Scientist: The target is a bacterial cysteine-rich CPCC domain-containing protein: MRKLFRKNNTKLRCPCCNYKTLKEFGNYDICPVCFWEDDGVVDLDIISGPNHISLRQAQRNFMMFGGCDEHALSFVRKPKANEY

The starting nanobody, numbered sequentially along its chain, is: QVKLEESGGGLVQAGRSLRLSCAASEHDSSIVSLGWFRQAPGKERESVAVIVLRIDRTSYADSVKGRFTISRDNAKKTLYLQMNSLKPEDTAVYYCAAMRFGEILTDSWGQGTQVTVSS

Here is the predicted structure of the unmutated complex.
């Protein structure tokens, strides 16, 4: 049996798209897959200050249209294999 | 203006498969995604599967995940829905539609194609 000790190098999941793209929560980093700016909001219905929409709306926008908002569509990319 | 036309429906027994096709005769650079939708009698139209065109990313309703596959052929300008392991609850009129950000283009909906799954 092979035992592996993994370093904690894994990025955290973006609350909008659920891909592993964030170094930490709540640091205002922008997810490259959906373009959500992570302000630490996890409540689905609070309007996010930097994103100007709720997380629930951003999740729907990503699933149906490809990004958290319309501006995001110019910048988003497909998730990398290690971001699933 | 995007024109979409559905085909491939029919009456099939539960557990069988169908493949729906949707011909797109024109496309507009403002279209960000294409999708399959369905409407059962007495129910509202619901999304089934979506493909985001720029990055070729697919998404599915929970009720069809693992059974249905959306795909497209850019050369033929055709959208497909492969429906495997069909269940009676999949019975509906199926529509394809084009989407701009935030907007399902209802003008782009065709007549739909009836899928009826018998037990």
């Amino acid at each position: 049996m092979r035992k592996l000790f993994r370093k904690n190098n894994t990025k955290l999941r973006c609350p909008c798209c659920n891909y592993k793209t964030l170094k930490e929560f709540g640091n205002y980093d922008i997810c490259p897959v959906c373009f959500w700016e992570d302000d630490g909001v996890v409540d689905l219905d609070i309007i996010s200050g930097p994103n100007h929409i709720s997380l629930r709306q951003a999740q729907r926008n990503f699933m149906m249209f490809g990004g958290c908002d319309e501006h995001a569509l110019s910048f988003v990319r497909k998730p990398k294999a290690n971001e699933y | 203006q995007v024109k979409l036309e559905e085909s491939g429906g029919g009456l099939v027994q539960a557990g069988r498969s169908l493949r729906l096709s949707c011909a797109a005769s024109e496309h507009d650079s403002s279209i960000v995604s294409l999708g399959w939708f369905r409407q059962a009698p007495g129910k509202e139209r619901e999304s089934v599967a979506v493909i985001v065109l720029r990055i070729d990313r697919t998404s599915y309703a929970d009720s069809v995940k693992g059974r249905f596959t959306i795909s497209r052929d850019n050369a033929k300008k055709t959208l497909y829905l492969q429906m495997n392991s069909l269940k009676p609850e999949d019975t509906a009129v199926y529509y394809c539609a084009a989407m701009r950000f935030g907007e399902i283009l209802t003008d782009s909906w065709g007549q739909g194609t009836q899928v009826t799954v018998s037990s």

Colleague: The structures and binding outcomes here all come from prediction, not measurement.

Scientist: Take Arg57Phe+Phe101Leu+Gly102Ser. The binder's Arg57, in CDR2, packs against the target's Phe62 and hydrogen-bonds to its backbone. In CDR3, Phe101 contacts the target's Asn61, Phe65, Asp69, Glu70 and Leu73, while Gly102 grazes Phe65. Does predicted affinity stay intact?

Colleague: No, it drops sharply, and no reliable pose emerges. Losing a hydrogen bond and a broadly packed ring together may be too much, but the edits can't be separated.

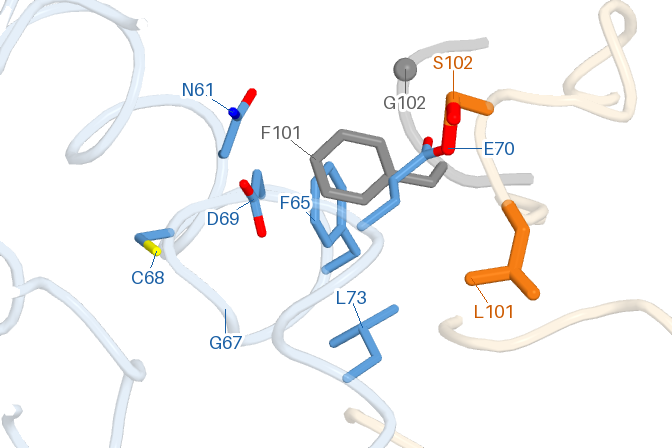
Phe101Leu+Gly102Ser near the target's Phe65, Glu70 and Leu73, with old side chains gray, new ones orange and target residues blue. Only one of the repeated predictions is pictured each time, with dashes for its possible hydrogen bonds; the discussion ignores those that don't recur across predictions.

Scientist: Next is Arg54Gln+Phe101Val. Arg54, in CDR2, hydrogen-bonds to the backbone of the target's Leu73 and Val76. I'd welcome your opinion on whether changing it and the ring pushes predicted affinity up or down.

Colleague: Far down, with no trustworthy pose. Glutamine lacks arginine's reach and valine covers less surface than phenylalanine, so either could contribute.

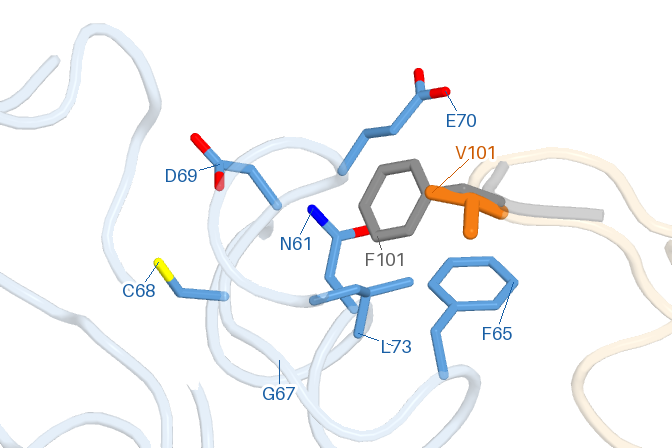
Phe101Val beside the target's Asn61, Phe65 and Leu73.

Scientist: Is Phe101Leu+Gly102Ser, changing the ring and neighboring glycine by the target's Phe65 but keeping Arg57, expected to bind worse?

Colleague: Yes, much worse, again without a dependable pose. These edits suffice to unsettle the starting design, perhaps through lost packing or an altered loop shape.

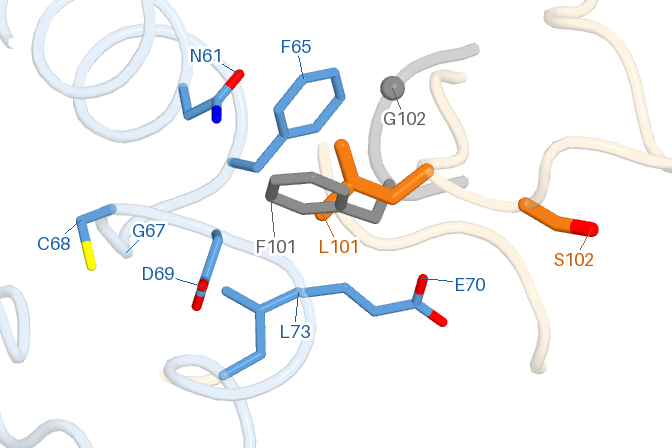
Phe101Leu+Gly102Ser near the target's Phe65, Asp69 and Glu70.

Scientist: Arg54Lys+Gly102Ser changes the arginine bonded to the target's Leu73 and Val76, plus that glycine. Would it be predicted to bind better or worse than the current lead, our starting design?

Colleague: Worse. Lys54 keeps the bond to Leu73 but loses Val76, probably because its single amine bridges less well than arginine's branched tip. Ser102 still brushes Phe65, so serine needn't abolish the pose.

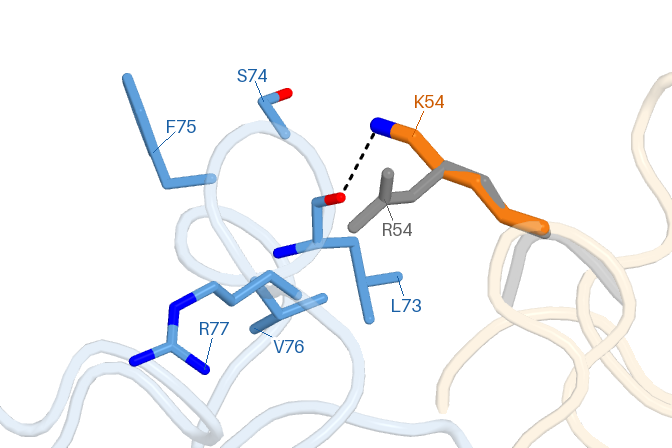
Arg54Lys beside the target's Leu73 and Val76.

Scientist: In Arg57Phe+Ser59Asp, both original CDR2 residues pack and make backbone hydrogen bonds, Arg57 with the target's Phe62 and Ser59 with its Met63. Does modelled affinity hold?

Colleague: No, it drops. Phe57 packs against the target's Tyr19, Phe62 and Pro79, while Asp59 hardly reaches Met63. Both hydrogen bonds disappear, and the added packing apparently doesn't compensate.

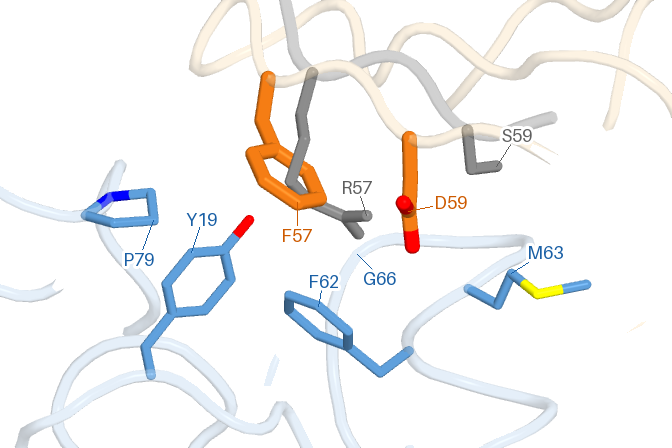
Arg57Phe+Ser59Asp with the target's Tyr19, Phe62, Met63 and Pro79.

Scientist: Arg54Phe+Phe101Asn replaces the backbone-bonding arginine and the ring, both contacting the target's Leu73. Does predicted affinity go up or down?

Colleague: Steeply down, and the pose is uncertain. Phenylalanine's side chain cannot make arginine's hydrogen bonds, and polar asparagine probably suits the patch around the target's Phe65 and Leu73 poorly.

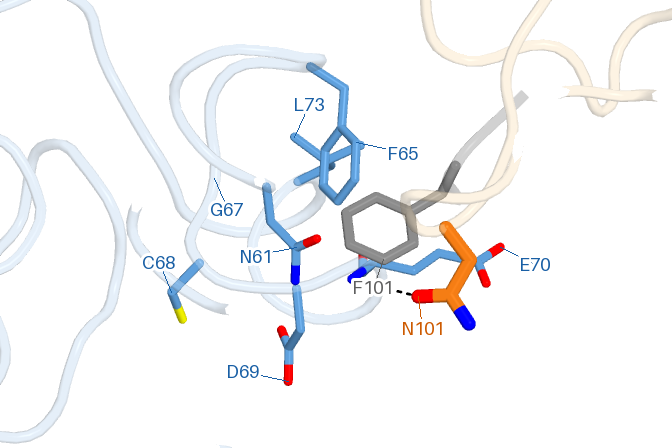
Phe101Asn near the target's Phe65, Glu70 and Leu73.

Scientist: Ile55, in CDR2, rests against the target's Arg77. Is the Ile55Val mutant expected to bind worse?

Colleague: No, better, and it becomes the current lead. Val55 still rests against Arg77 with one carbon fewer. The contacts don't explain the gain.

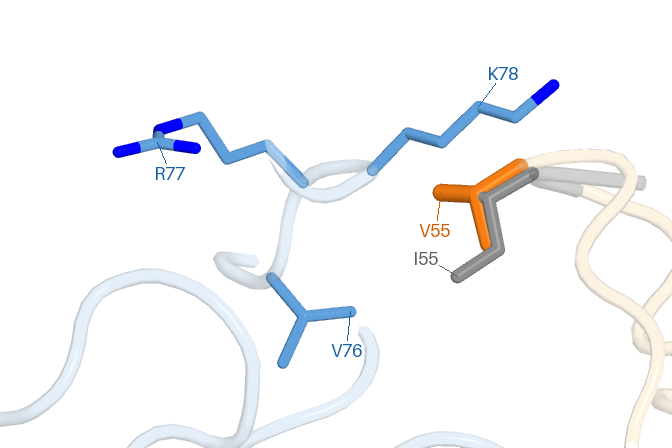
Ile55Val beside the target's Val76, Arg77 and Lys78.

Scientist: In this lead, CDR2's Val52 lies against the target's Gly66. Would Val52Leu be predicted to bind better or worse?

Colleague: Far worse. Leu52 adds contact with the target's Phe65, but the binder's Ser47 loses Met64, Arg54 loses its bond to Val76, and Val55 loses Arg77. In these surroundings, the larger side chain may shift the binder.

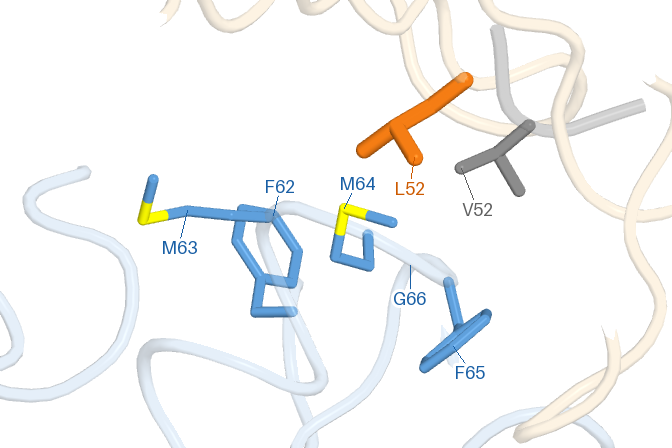
Val52Leu near the target's Phe62, Phe65 and Gly66.

Scientist: Consider Val52Leu+Arg57Thr+Ile104Gly. Val52 meets the target's Gly66, Arg57 holds its Phe62, and CDR3's Ile104 packs against its Met64. Is predicted affinity left intact?

Colleague: It actually increases, and all three edits enter the current lead. On the target, Leu52 now contacts Phe62, Phe65 and Gly66, Thr57 hydrogen-bonds to Tyr19, and Gly104 grazes Glu70. The binder's Val55 also gains Phe62, and Asp56 forms a salt bridge with Lys78, although Val32 loses Phe65, and Ser47 and Val50 lose Met64. Leucine alone did badly, so the smaller residues may let it settle differently, but no single edit earns the credit.

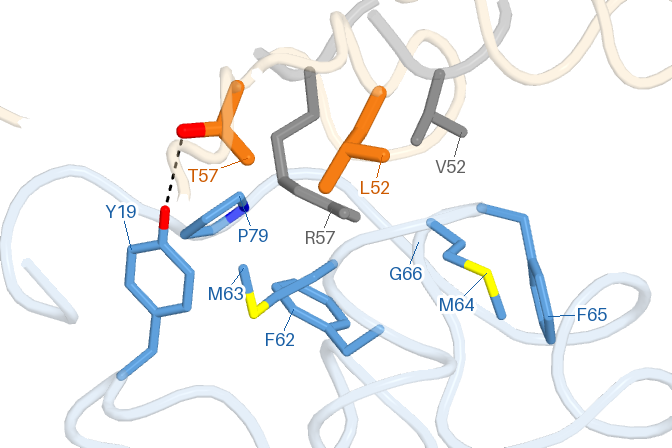
Val52Leu+Arg57Thr with the target's Tyr19, Phe62, Phe65 and Gly66.

Scientist: Asp107, in CDR3, has no lasting target contact. In your opinion, does Asp107Glu push computed affinity up or down?

Colleague: Neither direction, it seems, so the lead stays. Glu107 keeps the charge and also makes no lasting contact, which probably explains it.

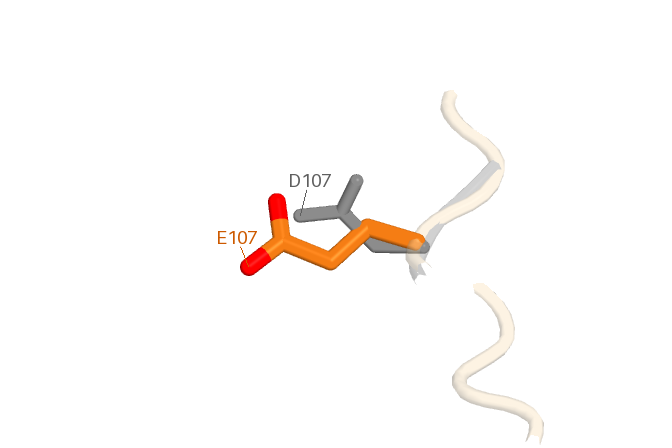
Asp107Glu, with no target residue close enough to draw.

Scientist: Now Met99Ile+Phe101Leu, in CDR3. Met99 packs against the target's Met64 and Phe65, and Phe101 now against just Glu70 and Leu73. Is this mutant expected to bind worse?

Colleague: No, better, making it the current lead. Ile99 and Leu101 keep those partners, though the binder's Leu105 loses a backbone hydrogen bond to Glu70. The contacts don't account for the improvement. Leu101 fared badly earlier alongside Ser102, when the ring had more partners, so its value seems to depend on context.

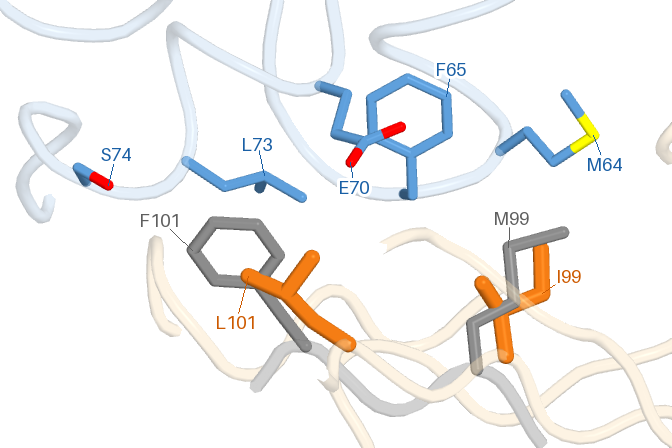
Met99Ile+Phe101Leu with the target's Met64, Phe65, Glu70 and Leu73.

Scientist: For Val32Met+Ser59Phe, CDR1's Val32 skims the target's Phe65 and Leu73, while Ser59 packs and hydrogen-bonds at its Met63. Is predicted binding better or worse than the lead's?

Colleague: Worse. Met32 packs against Leu73 and Phe59 against Met63, while the binder's Leu52 gains Met63 and Arg54 gains packing with Val76. But serine's hydrogen bond is gone, as it was with aspartate. That suggests the hydroxyl matters, though neither mutant isolates it.

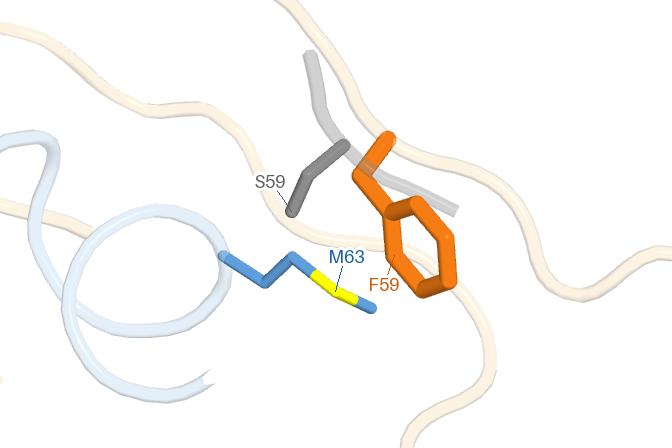
Ser59Phe beside the target's Met63.

Scientist: Take Ser33Val+Val55Asp+Gly104His. CDR1's Ser33 hydrogen-bonds to the backbone of the target's Met64, Val55 contacts its Phe62, Val76 and Arg77, and Gly104 brushes its Glu70. Does predicted affinity survive?

Colleague: No, it falls sharply, with no credible pose. Removing a hydroxyl, putting charge on a largely nonpolar patch and adding bulk at glycine could each contribute.

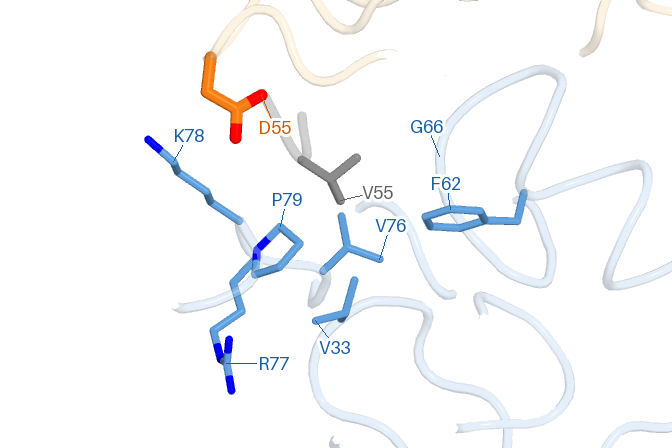
Val55Asp, overlaid on the earlier design's pose, near the target's Phe62, Val76 and Arg77.

Scientist: In Arg100Gln+Glu103Arg+Asp107Glu, all in CDR3, only Glu103 starts with any persistent contact, grazing the target's Glu70. Would you expect affinity to move up or down?

Colleague: Neither, by the predictions, and the lead stands. Gln100 stays clear, Arg103 only grazes the target's Glu70, and Glu107 brushes its Met64. These positions seem too peripheral for even a charge reversal to matter much.

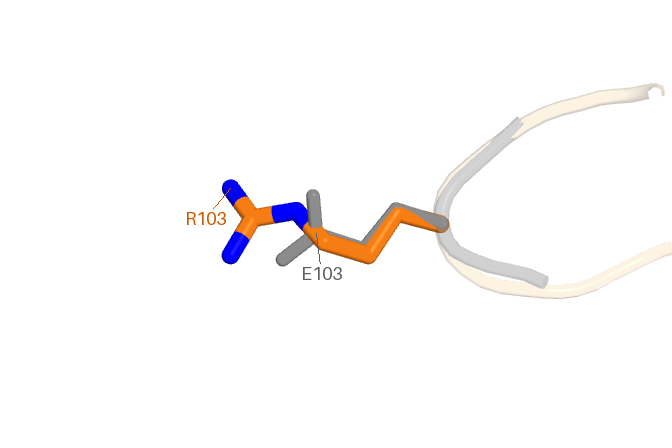
Glu103Arg, with no target residue near enough to show.

Scientist: Asp56Lys+Thr57Ile+Glu103Leu changes the salt bridge to the target's Lys78, the hydrogen bond to its Tyr19 and the light touch on its Glu70. Is modelled binding going to be worse?

Colleague: Yes, far worse, without a reliable pose. Lys56 would face a like charge and Ile57 has no hydroxyl. Those are likelier causes than the peripheral Leu103, though none is tested alone.

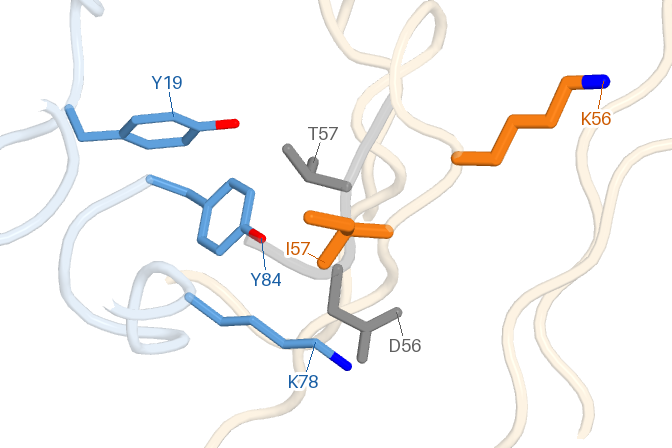
Asp56Lys+Thr57Ile near the target's Tyr19 and Lys78.

Scientist: Thr58, in CDR2, makes no sustained target contact. Would Thr58Ile be predicted to bind better or worse than the lead?

Colleague: Neither; about the same, so it isn't kept. Ile58 also stays clear of the target, presumably pointing away from it.

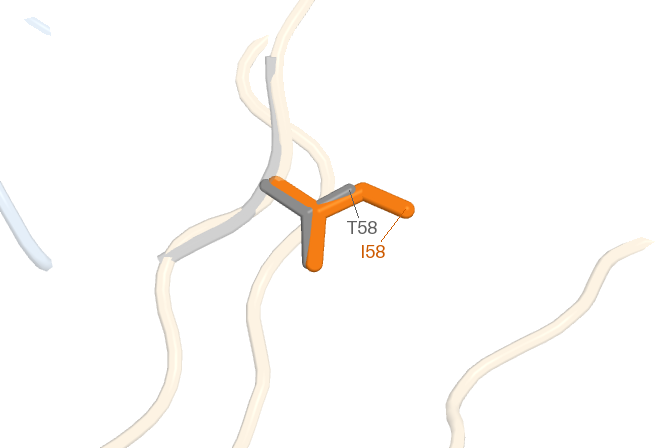
Thr58Ile, with no target residue within drawing range.

Scientist: Which design comes out best overall?

Colleague: The one carrying Val52Leu+Ile55Val+Arg57Thr+Met99Ile+Phe101Leu+Ile104Gly, predicted to bind far better than the start, with a confidently modelled interface: QVKLEESGGGLVQAGRSLRLSCAASEHDSSIVSLGWFRQAPGKERESVAVILLRVDTTSYADSVKGRFTISRDNAKKTLYLQMNSLKPEDTAVYYCAAIRLGEGLTDSWGQGTQVTVSS

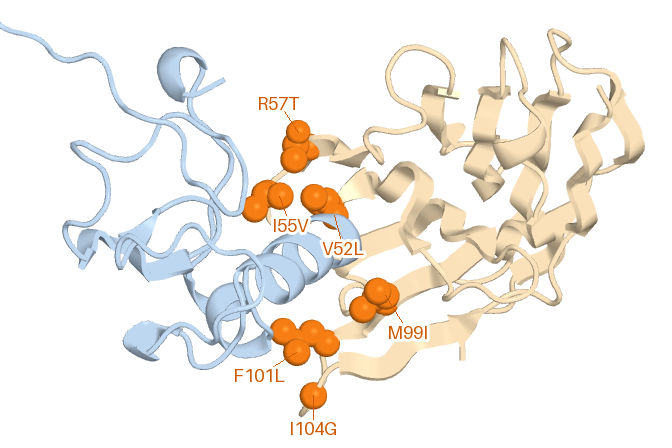
The final complex, with the target pale blue, the binder pale orange and side chains that differ from the start as orange spheres.

Scientist: So what does this target want from a binder?

Colleague: The predictions favor nonpolar side chains against its helical stretches at Phe62 to Phe65 and Glu70 to Leu73. The binder supplies framework Phe37, Leu52 and Val55 in CDR2, and Ile99, Leu101 and Leu105 in CDR3. Around that packing they favor well-placed polar groups: Ser33, Ser59 and Arg54 bonding to the target's backbone at Met64, Met63 and Leu73 respectively, Thr57 bonding to its Tyr19, and acidic Asp56 pairing with its Lys78.

They disfavor mutants that trade those bonds for greasy bulk, put charge at binder position 55 or reverse it at 56, although that evidence comes from combined edits. Binder positions 58, 100, 103 and 107 look tolerant but offer little. The leucines at 52 and 101 are favored only in the right company, so judge each together with the edits around it.